Refining an antibody Fv against a DUF2969 protein

The target is a DUF2969 domain-containing protein from Lactobacillaceae, possibly one domain of it: MNLSKFDRQARGKIVFDDGQVLIGKIVDYTSSLDNDDEGAYLTIIPESGDLEGEYVECPENEVKFAEYLE

The starting binder is an antibody Fv with a heavy and a light variable domain: VH: QVQLQQPGAELVRPGASVKLSCKASGYTLTNDASNWFKQRPDQGLEWIGRINIQSGRTHYNQKFKDKAILTVDRSSSTAYMQLSSLTSEDSAVYYCTRSYWDIFSLYDNQYWGQGTSVTVSS VL: DVVMTQTPLSLPVSLGDQASISCRSSQTPGPYRVPVAYHWYLQKPGQSPKLLIYKTSNRASGVPDRFSGSGSGTDFTLKISRVEAEDLGVYFCSQGSASSDTFGGGTKLEIK

The predicted pose of the binder on its target:
Amino acid sequence: MNLSKFDRQARGKIVFDDGQVLIGKIVDYTSSLDNDDEGAYLTIIPESGDLEGEYVECPENEVKFAEYLE
Amino acid sequence: QVQLQQPGAELVRPGASVKLSCKASGYTLTNDASNWFKQRPDQGLEWIGRINIQSGRTHYNQKFKDKAILTVDRSSSTAYMQLSSLTSEDSAVYYCTRSYWDIFSLYDNQYWGQGTSVTVSS
Amino acid sequence: DVVMTQTPLSLPVSLGDQASISCRSSQTPGPYRVPVAYHWYLQKPGQSPKLLIYKTSNRASGVPDRFSGSGSGTDFTLKISRVEAEDLGVYFCSQGSASSDTFGGGTKLEIK
């Protein structure tokens, strides 16, 4: 899925291909070029769980879909 | 030169609260954070939490979220940690820190206070 | 929770020896990454900790070049090329993230 459209900081949901889910603040998109050609990723700060408050990098090729919430 | 001033010792009674101060002098960054650590004898450093000096935003170690409250007074460049419901397990040296560059170091601890020795006894 | 494991717990040396201290971070499993940085500190007896190495290999201001840091992934090493008396104390590694700052249990560098 192309994740470059997630260009505003808002609450969102990221669902991975393995079924894992993160809900929190989507904060930034990093292109493959800006990641030394190691692939694009979306950054989220989860609002709960073991990763609460961390900056979590979600590789575009591992994400099944993402959406803003409300 | 940045210097962090902490009181040297606090003697408190079980069940009471104590508010520890950490005053920075010599320089104030617009984007710095203060960390707090607990060290008991013959033990390592336990991270208690972090407060961003500018925003007042906090992050806590889950172990300490019901024990410690971090605050900041930006006008005096002073960070505070209040410890509540004190027991003998809270007797320790408590360090505060400051870091200038979170973008370079991902929250290294460049400056350290000398520590406050808290003793909880009846 | 991240766990930082240091080895050895105690490192007896003679002055002038080379010393090497290892640190390993527990990994977060999953299809994602959490950005972190790794640091080293020295706590001399009766003193507060002092930053030695930040972001794996960068010496902090005033730290002699006999100290070097290296590593990748979750495995990190601090080396002292020639131990001096002022280097004795407890060494800590740490991992810093947006929401945490976790220290290892320490390695005591002491005279044989």
């Amino acid at each position: 899925m192309n994740l470059s459209k997630f260009d505003r900081q808002a609450r969102g949901k990221i669902v991975f291909d393995d079924g894992q889910v993160l809900i929190g603040k989507i904060v930034d998109y990093t292109s493959s070029l800006d990641n030394d050609d190691e692939g694009a990723y979306l950054t989220i700060i989860p609002e709960s769980g073991d990763l609460e408050g961390e900056y979590v990098e979600c590789p575009e090729n591992e994400v099944k879909f993402a959406e803003y919430l409300e | 030169q940045v210097q962090l001033q902490q009181p040297g010792a606090e003697l408190v009674r079980p069940g009471a609260s104590v508010k520890l101060s950490c005053k920075a002098s010599g320089y104030t960054l617009t984007n710095d954070a203060s960390n707090w650590f607990k060290q008991r004898p013959d033990q390592g450093l336990e991270w208690i939490g972090r407060i961003n000096i500018q925003s007042g935003r906090t992050h806590y170690n889950q172990k300490f979220k019901d024990k410690a409250i971090l605050t900041v007074d930006r006008s005096s460049s002073t960070a505070y940690m209040q410890l509540s419901s004190l027991t003998s397990e809270d007797s320790a040296v408590y360090y505060c820190t400051r870091s200038y560059w979170d973008i370079f170091s991902l929250y290294d601890n460049q400056y350290w206070g000398q520590g406050t020795s808290v003793t909880v006894s009846s | 929770d991240v766990v930082m494991t240091q080895t050895p717990l105690s490192l007896p040396v003679s002055l002038g020896d080379q010393a090497s201290i290892s640190c390993r971070s527990s990994q977060t499993p999953g299809p994602y990454r959490v950005p972190v940085a790794y640091h080293w500190y020295l706590q001399k007896p009766g003193q507060s900790p002092k930053l030695l190495i930040y972001k794996t290999s960068n010496r902090a201001s005033g730290v002699p070049d006999r100290f070097s840091g290296s590593g990748s992934g979750t495995d990190f090493t601090l080396k002292i090329s020639r131990v001096e008396a002022e280097d004795l104390g407890v060494y800590f590694c740490s991992q810093g993230s947006a929401s945490s700052d976790t220290f290892g249990g320490g390695t005591k560098l002491e005279i044989k």

Residues are numbered sequentially along each chain, not by an antibody scheme. Every structure and effect on binding described here is computed, not measured.

The site spans target strands carrying Phe16, Gln20, Tyr55's neighbour Val56 and Glu57, together with loop residues Asp18 and Leu51 to Tyr55 and helical Glu62. In the starting model, the first light-chain loop, CDR-L1, reaches across this surface, while CDR-L3 meets target Gly53, Glu54 and Tyr55. Each step changes the best design so far, called the reference, and is compared with it.

Step 1. Light arginine 33 to tyrosine changes a CDR-L1 residue that forms a salt bridge and a backbone-to-backbone hydrogen bond with target Glu57. After this change, the binder likely binds far more loosely. The variant has no reliable placement on the target. Tyrosine cannot supply the positive charge that pairs with the glutamate, which may explain the loss. The starting design remains the reference.

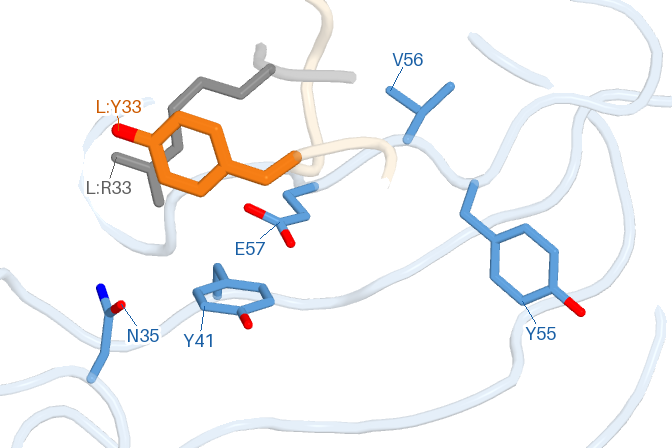
Light arginine 33 to tyrosine, overlaid on the reference pose near target Tyr55, Val56 and Glu57, with the old side chain gray, the new one orange and target residues blue. In every panel, a dashed line is a polar contact in that particular model; the text follows the consensus of the predictions, so the two can differ.

Step 2. Light arginine 33 to lysine tries another basic residue opposite target Glu57. The variant is likely much looser than the reference and is dropped. Again, no dependable complex emerges. Charge alone seems insufficient: arginine's longer reach and flat guanidinium group may meet the carboxylate in a way that lysine's amine cannot.

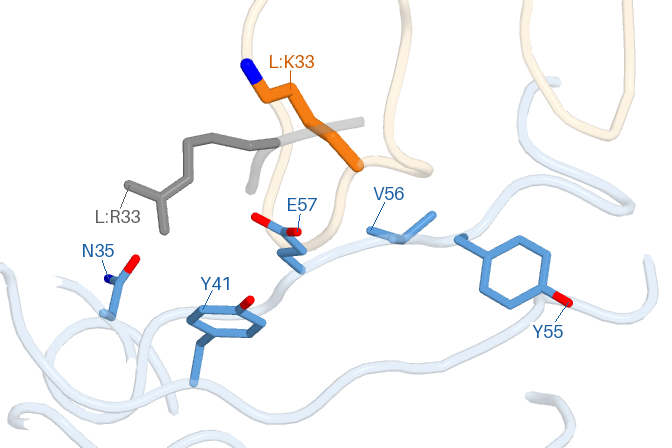
Light arginine 33 to lysine, overlaid on the reference pose near target Tyr41, Val56 and Glu57.

Step 3. Light tyrosine 32 to phenylalanine removes the hydroxyl from a ring that rests against target Phe16, Leu51 and Val56. This makes predicted binding much weaker, and the reference stands. The variant's position on the target is uncertain. The contacts do not explain why, since phenylalanine should suit this hydrophobic patch and the hydroxyl has no evident hydrogen-bond partner on the target.

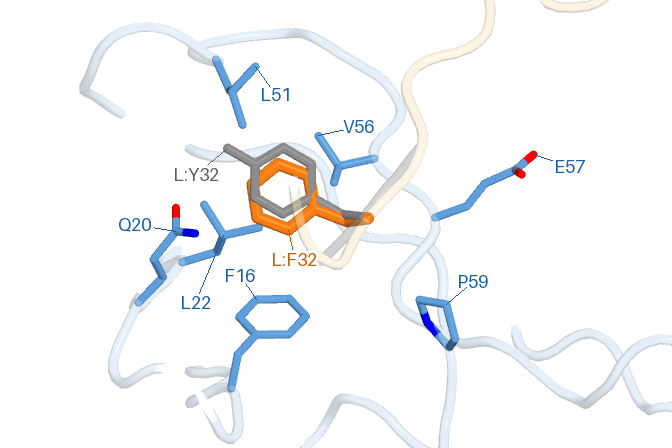
Light tyrosine 32 to phenylalanine, with target Phe16, Leu22, Leu51 and Val56.

Step 4. Heavy asparagine 109 to arginine changes a CDR-H3 residue that has no lasting contact with the target. The variant is predicted to associate more readily and becomes the reference. The arginine makes no lasting contact either, but light Ser99 gains packing and a backbone hydrogen bond with target Glu54, and light Ser100 also hydrogen bonds to that glutamate. The benefit appears indirect, perhaps through the seating of nearby loops or a more favorable overall charge against an acidic target.

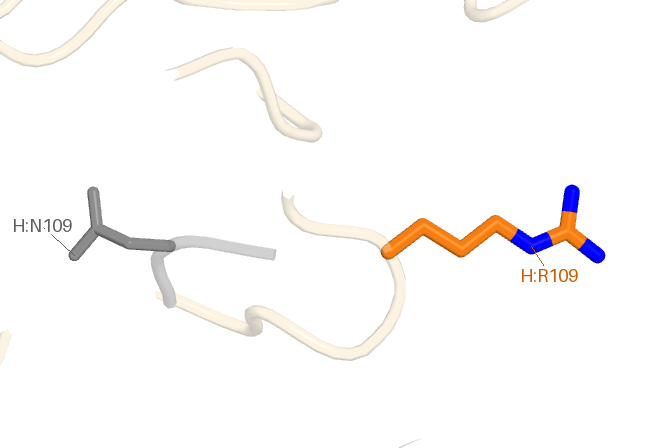
Heavy asparagine 109 to arginine, with the earlier binder overlaid on the new pose and no target residue close enough to draw.

Step 5. Light serine 99 to valine changes a CDR-L3 residue that lies against target Glu54 and hydrogen bonds to it through both side chain and backbone. With this change, the binder likely holds the target far more loosely. No trustworthy pose is found. Valine probably costs the hydroxyl's bond and puts a branched, nonpolar group beside a charged one. Serine stays.

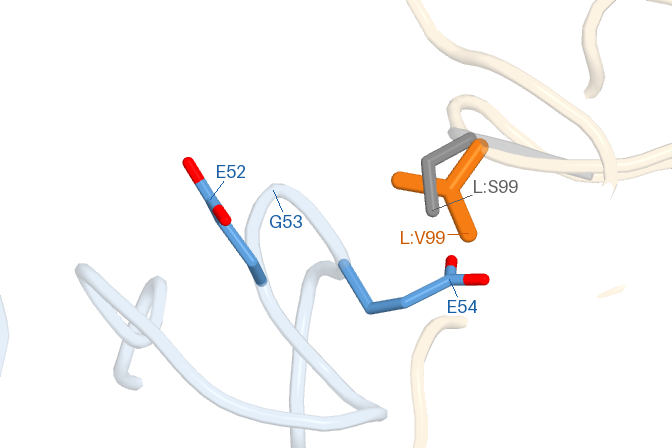
Light serine 99 to valine, overlaid on the reference pose beside target Glu52, Gly53 and Glu54.

Step 6. Light proline 35 to valine changes a CDR-L1 residue that packs against target Tyr55 and Glu57. The result is likely tighter than the reference and replaces it. Valine keeps that packing and adds a backbone-to-backbone hydrogen bond with Tyr55. Proline has no amide hydrogen to donate, so freeing this backbone nitrogen plausibly lets the loop pair further along the edge of the target strand. The gain comes even though light Ser99 loses its packing on target Glu54 and light Ser100 loses its bond there.

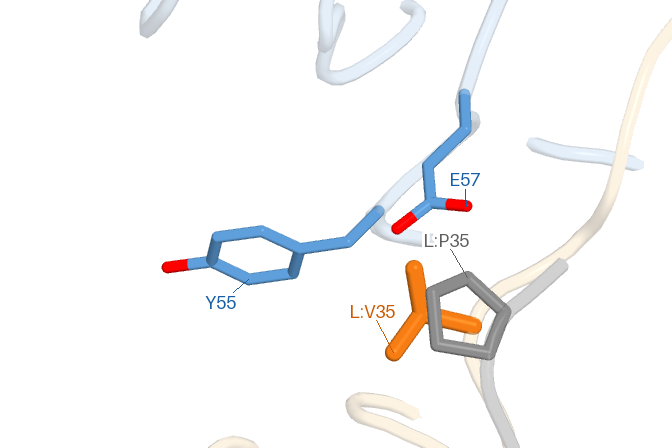
Light proline 35 to valine, with target Tyr55 and Glu57.

Step 7. Light serine 99 to proline replaces a residue that still hydrogen bonds to target Glu54. The change makes modelled binding much weaker and is discarded. The variant cannot be placed with confidence. Proline lacks both a hydroxyl and an amide hydrogen, so it likely has nothing to offer the glutamate, and its ring may also distort the loop.

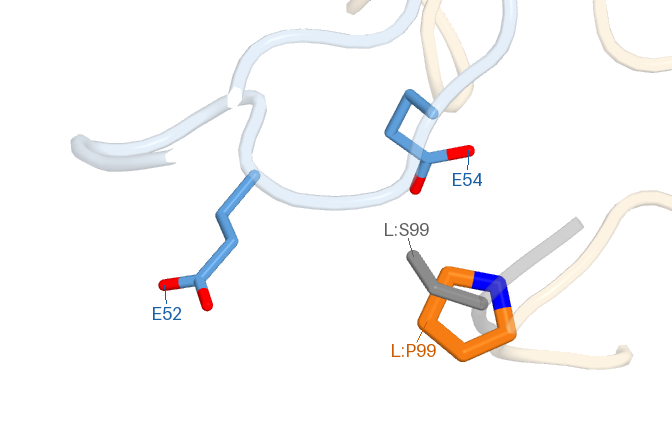
Light serine 99 to proline, overlaid on the reference pose beside target Glu52 and Glu54.

Step 8. Light proline 31 to isoleucine changes the CDR-L1 residue that sits against target Phe16, Asp18 and Glu62. This variant is expected to associate far less readily, so the reference is unchanged. Isoleucine has no consistent contact with the target, and new packing between heavy Ile103 and target Thr43 does not compensate. Proline's compact ring may fit this spot while also holding the loop in shape.

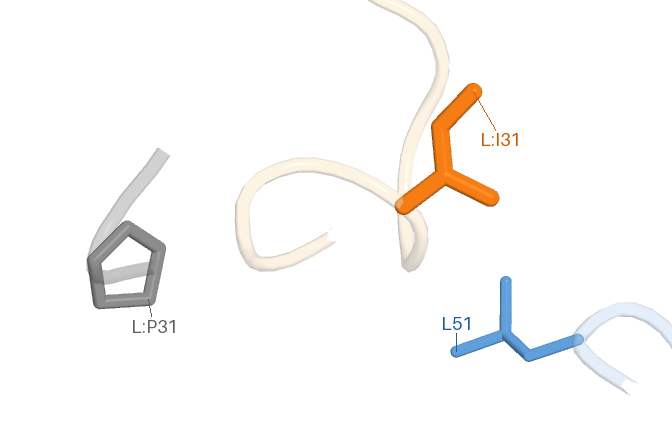
Light proline 31 to isoleucine, with the earlier binder overlaid on the new pose and target Leu51 drawn.

Step 9. Light arginine 33 to isoleucine is combined with light alanine 98 to tryptophan. The arginine packs and bonds with target Glu57, while the alanine, in CDR-L3, touches target Tyr55 and bonds to Glu54 through its backbone. After both changes, the binder likely binds far more loosely, and neither is kept. There is no reliable pose to inspect. Losing the arginine could be enough, given steps 1 and 2, so the tryptophan cannot be judged separately.

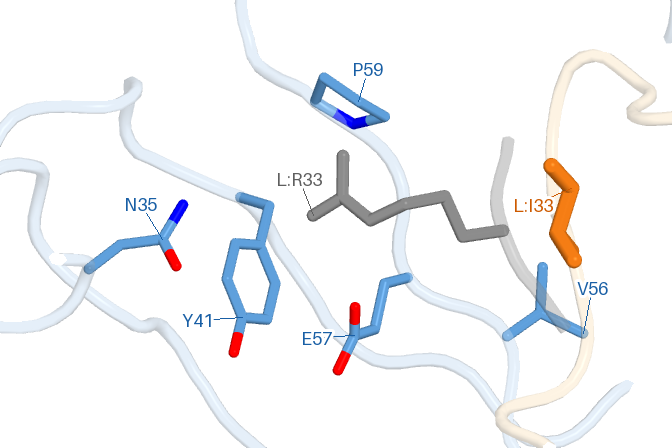
Light arginine 33 to isoleucine, overlaid on the reference pose near target Tyr41, Val56, Glu57 and Pro59.

Step 10. Light valine 35 to isoleucine adds one carbon to the residue that bonds to the backbone of target Tyr55 and packs against Tyr55 and Glu57. The variant is likely looser than the reference, and valine stays. Isoleucine makes the same contacts, so they do not account for the difference. The larger side chain may simply fit less comfortably.

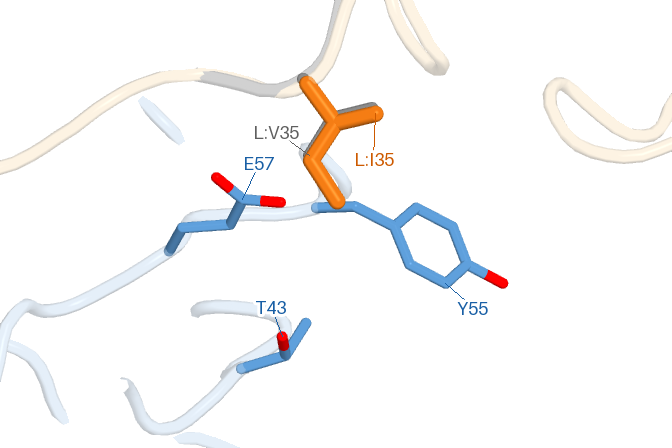
Light valine 35 to isoleucine, with target Thr43, Tyr55 and Glu57.

Step 11. Heavy arginine 57 to lysine comes with light alanine 98 to glutamine. The arginine, in CDR-H2, has no regular target contact, while the alanine packs on target Tyr55 and makes a backbone bond to Glu54. Together they make predicted binding stronger, and both enter the reference. The lysine also stays out of contact. Glutamine keeps alanine's interactions and reaches target Gly53, while light Ser99 now bonds to the backbone of target Glu52 and packs on Glu54 again. A closer fit of CDR-L3 is a plausible reason, but neither change is tested alone.

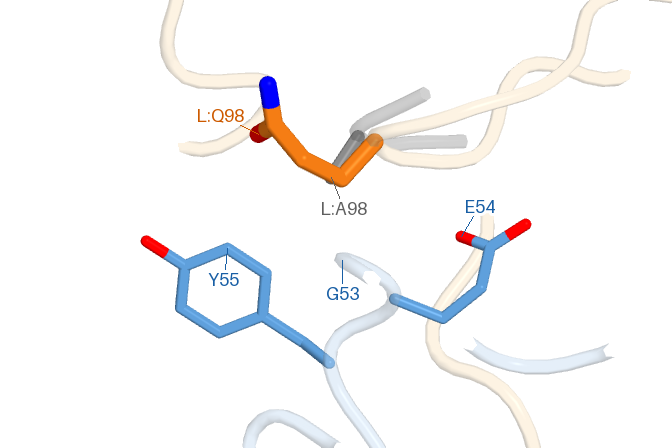
Light alanine 98 to glutamine, with target Gly53, Glu54 and Tyr55.

Step 12. Light serine 99 to valine is tried in this new setting, where the serine bonds to target Glu52 and Glu54 and packs against the latter. The variant is predicted to associate much less readily and is set aside. As in step 5, its placement is uncertain, which suggests that the need for a small polar residue persists as the neighbors change.

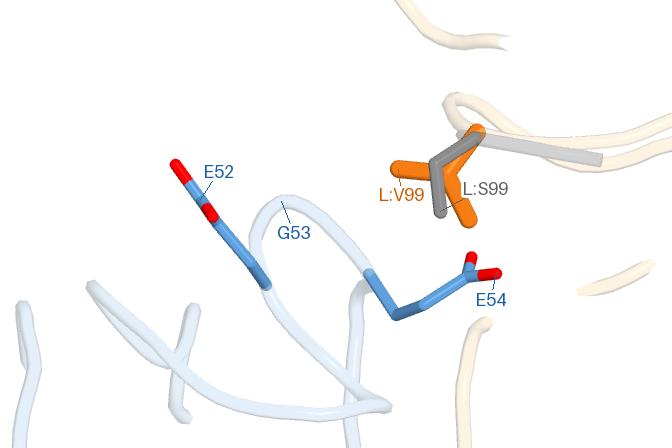
Light serine 99 to valine, overlaid on the current reference pose beside target Glu52, Gly53 and Glu54.

Step 13. Heavy isoleucine 53 to proline is paired with light serine 99 to valine. The isoleucine, in CDR-H2, makes no stable target contact, and the serine bonds to target Glu52 and Glu54. After these changes, the binder likely binds much more loosely, and the reference holds. The proline does not engage the target. Valine rests against Gly53 and Glu54 without serine's hydrogen bonds, and light Pro31, Arg33 and Gln98 each lose some packing. Valine alone could explain the result, and the proline does not rescue it.

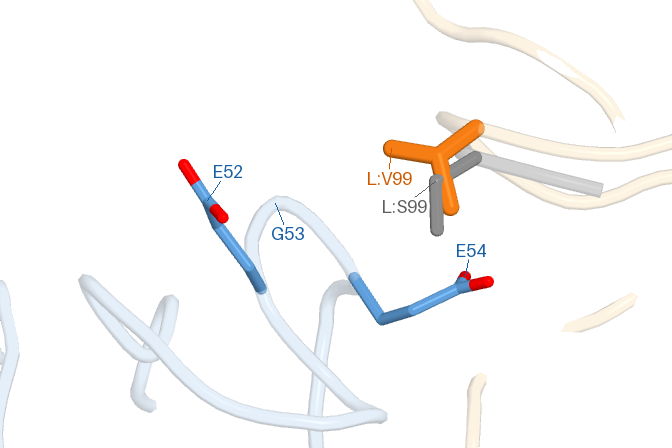
Light serine 99 to valine in the paired variant, with target Glu52, Gly53 and Glu54.

Step 14. Heavy serine 55 to aspartate and heavy glutamine 110 to glutamate add negative charge in CDR-H2 and CDR-H3, at positions without persistent target contacts. The pair is likely far looser than the reference and is not kept. Neither new residue settles against the target, but the interface rearranges. Heavy His59 meets target Glu52, light Gln98 trades its bond to Glu54 for one to the Gly53 backbone, and light Ser99 loses its bond to Glu52. Light Asp101 also comes close to the like-charged target Glu54. Repulsion from the acidic target may contribute, though the two changes cannot be separated.

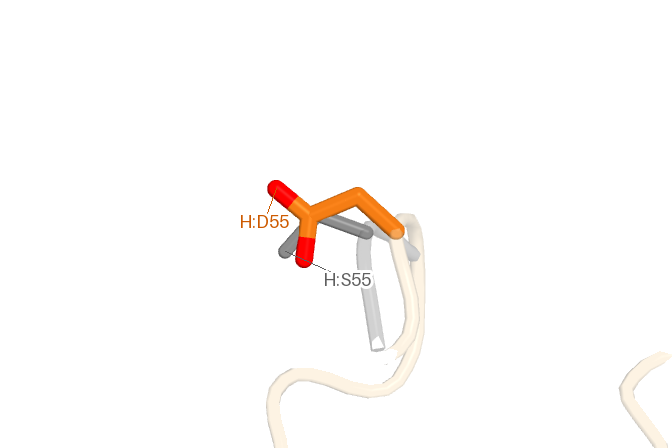
Heavy serine 55 to aspartate, with the earlier binder overlaid on the new pose and no target residue near enough to draw.

Step 15. Light proline 31 to glutamate is combined with light tyrosine 32 to phenylalanine. The proline touches target Phe16, Gln20 and Glu62, and the tyrosine touches Phe16, Leu51 and Val56. The combination makes computed binding much weaker and is dropped. The pose shifts, the glutamate finds no steady partner, and light Ser99 loses its bond to target Glu52 and its packing on Glu54. Phenylalanine keeps the ring's contacts and adds target Gln20 and Leu22, so broader packing is not enough. Both positions fared poorly when changed singly, and either could be responsible.

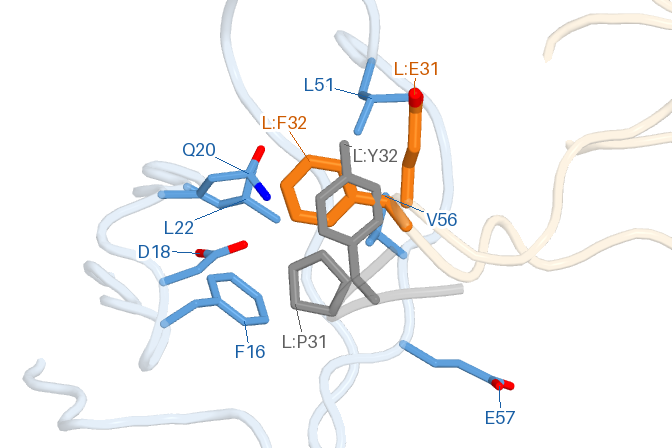
Light proline 31 to glutamate and tyrosine 32 to phenylalanine, with target Phe16, Asp18, Gln20, Leu22, Leu51 and Val56.

The best design overall is the reference from step 11: VH: QVQLQQPGAELVRPGASVKLSCKASGYTLTNDASNWFKQRPDQGLEWIGRINIQSGKTHYNQKFKDKAILTVDRSSSTAYMQLSSLTSEDSAVYYCTRSYWDIFSLYDRQYWGQGTSVTVSS VL: DVVMTQTPLSLPVSLGDQASISCRSSQTPGPYRVVVAYHWYLQKPGQSPKLLIYKTSNRASGVPDRFSGSGSGTDFTLKISRVEAEDLGVYFCSQGSQSSDTFGGGTKLEIK

It carries heavy asparagine 109 to arginine, heavy arginine 57 to lysine, light proline 35 to valine and light alanine 98 to glutamine. It is predicted to bind far better than the starting design, with a confidently modelled interface.

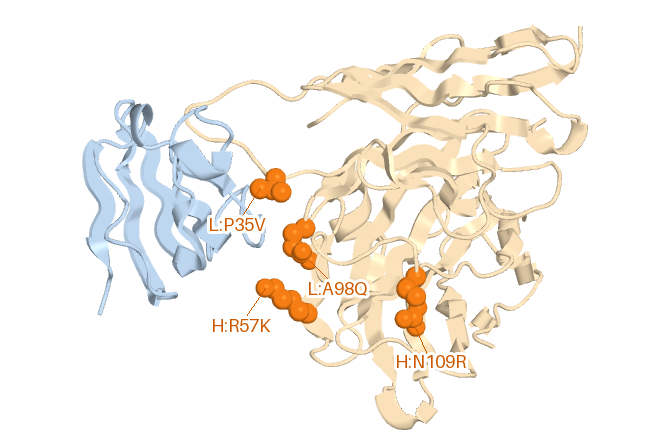
The whole final complex, with the target pale blue, the binder pale orange and the side chains that differ from the start as orange spheres.

The predictions favor an interface carried by the light chain, with heavy Phe104 adding packing on target Tyr55. In CDR-L1, they favor proline at 31 against target Phe16, tyrosine at 32 on the hydrophobic patch, and arginine at 33 opposite target Glu57. Position 35 does best with valine, which offers a backbone amide to target Tyr55 without isoleucine's bulk.

Around target Glu54, light Val34 packs while light Ser97, Gln98 and Ser99 supply hydrogen bonds. Serine is preferred at 99, whereas the glutamine at 98 is supported only alongside heavy Lys57. Heavy Arg109 appears to help from outside the interface. The predictions argue against valine or proline at light 99, against even conservative swaps at light 32 and 33, and, more tentatively, against adding negative charge to a binder facing this acidic surface.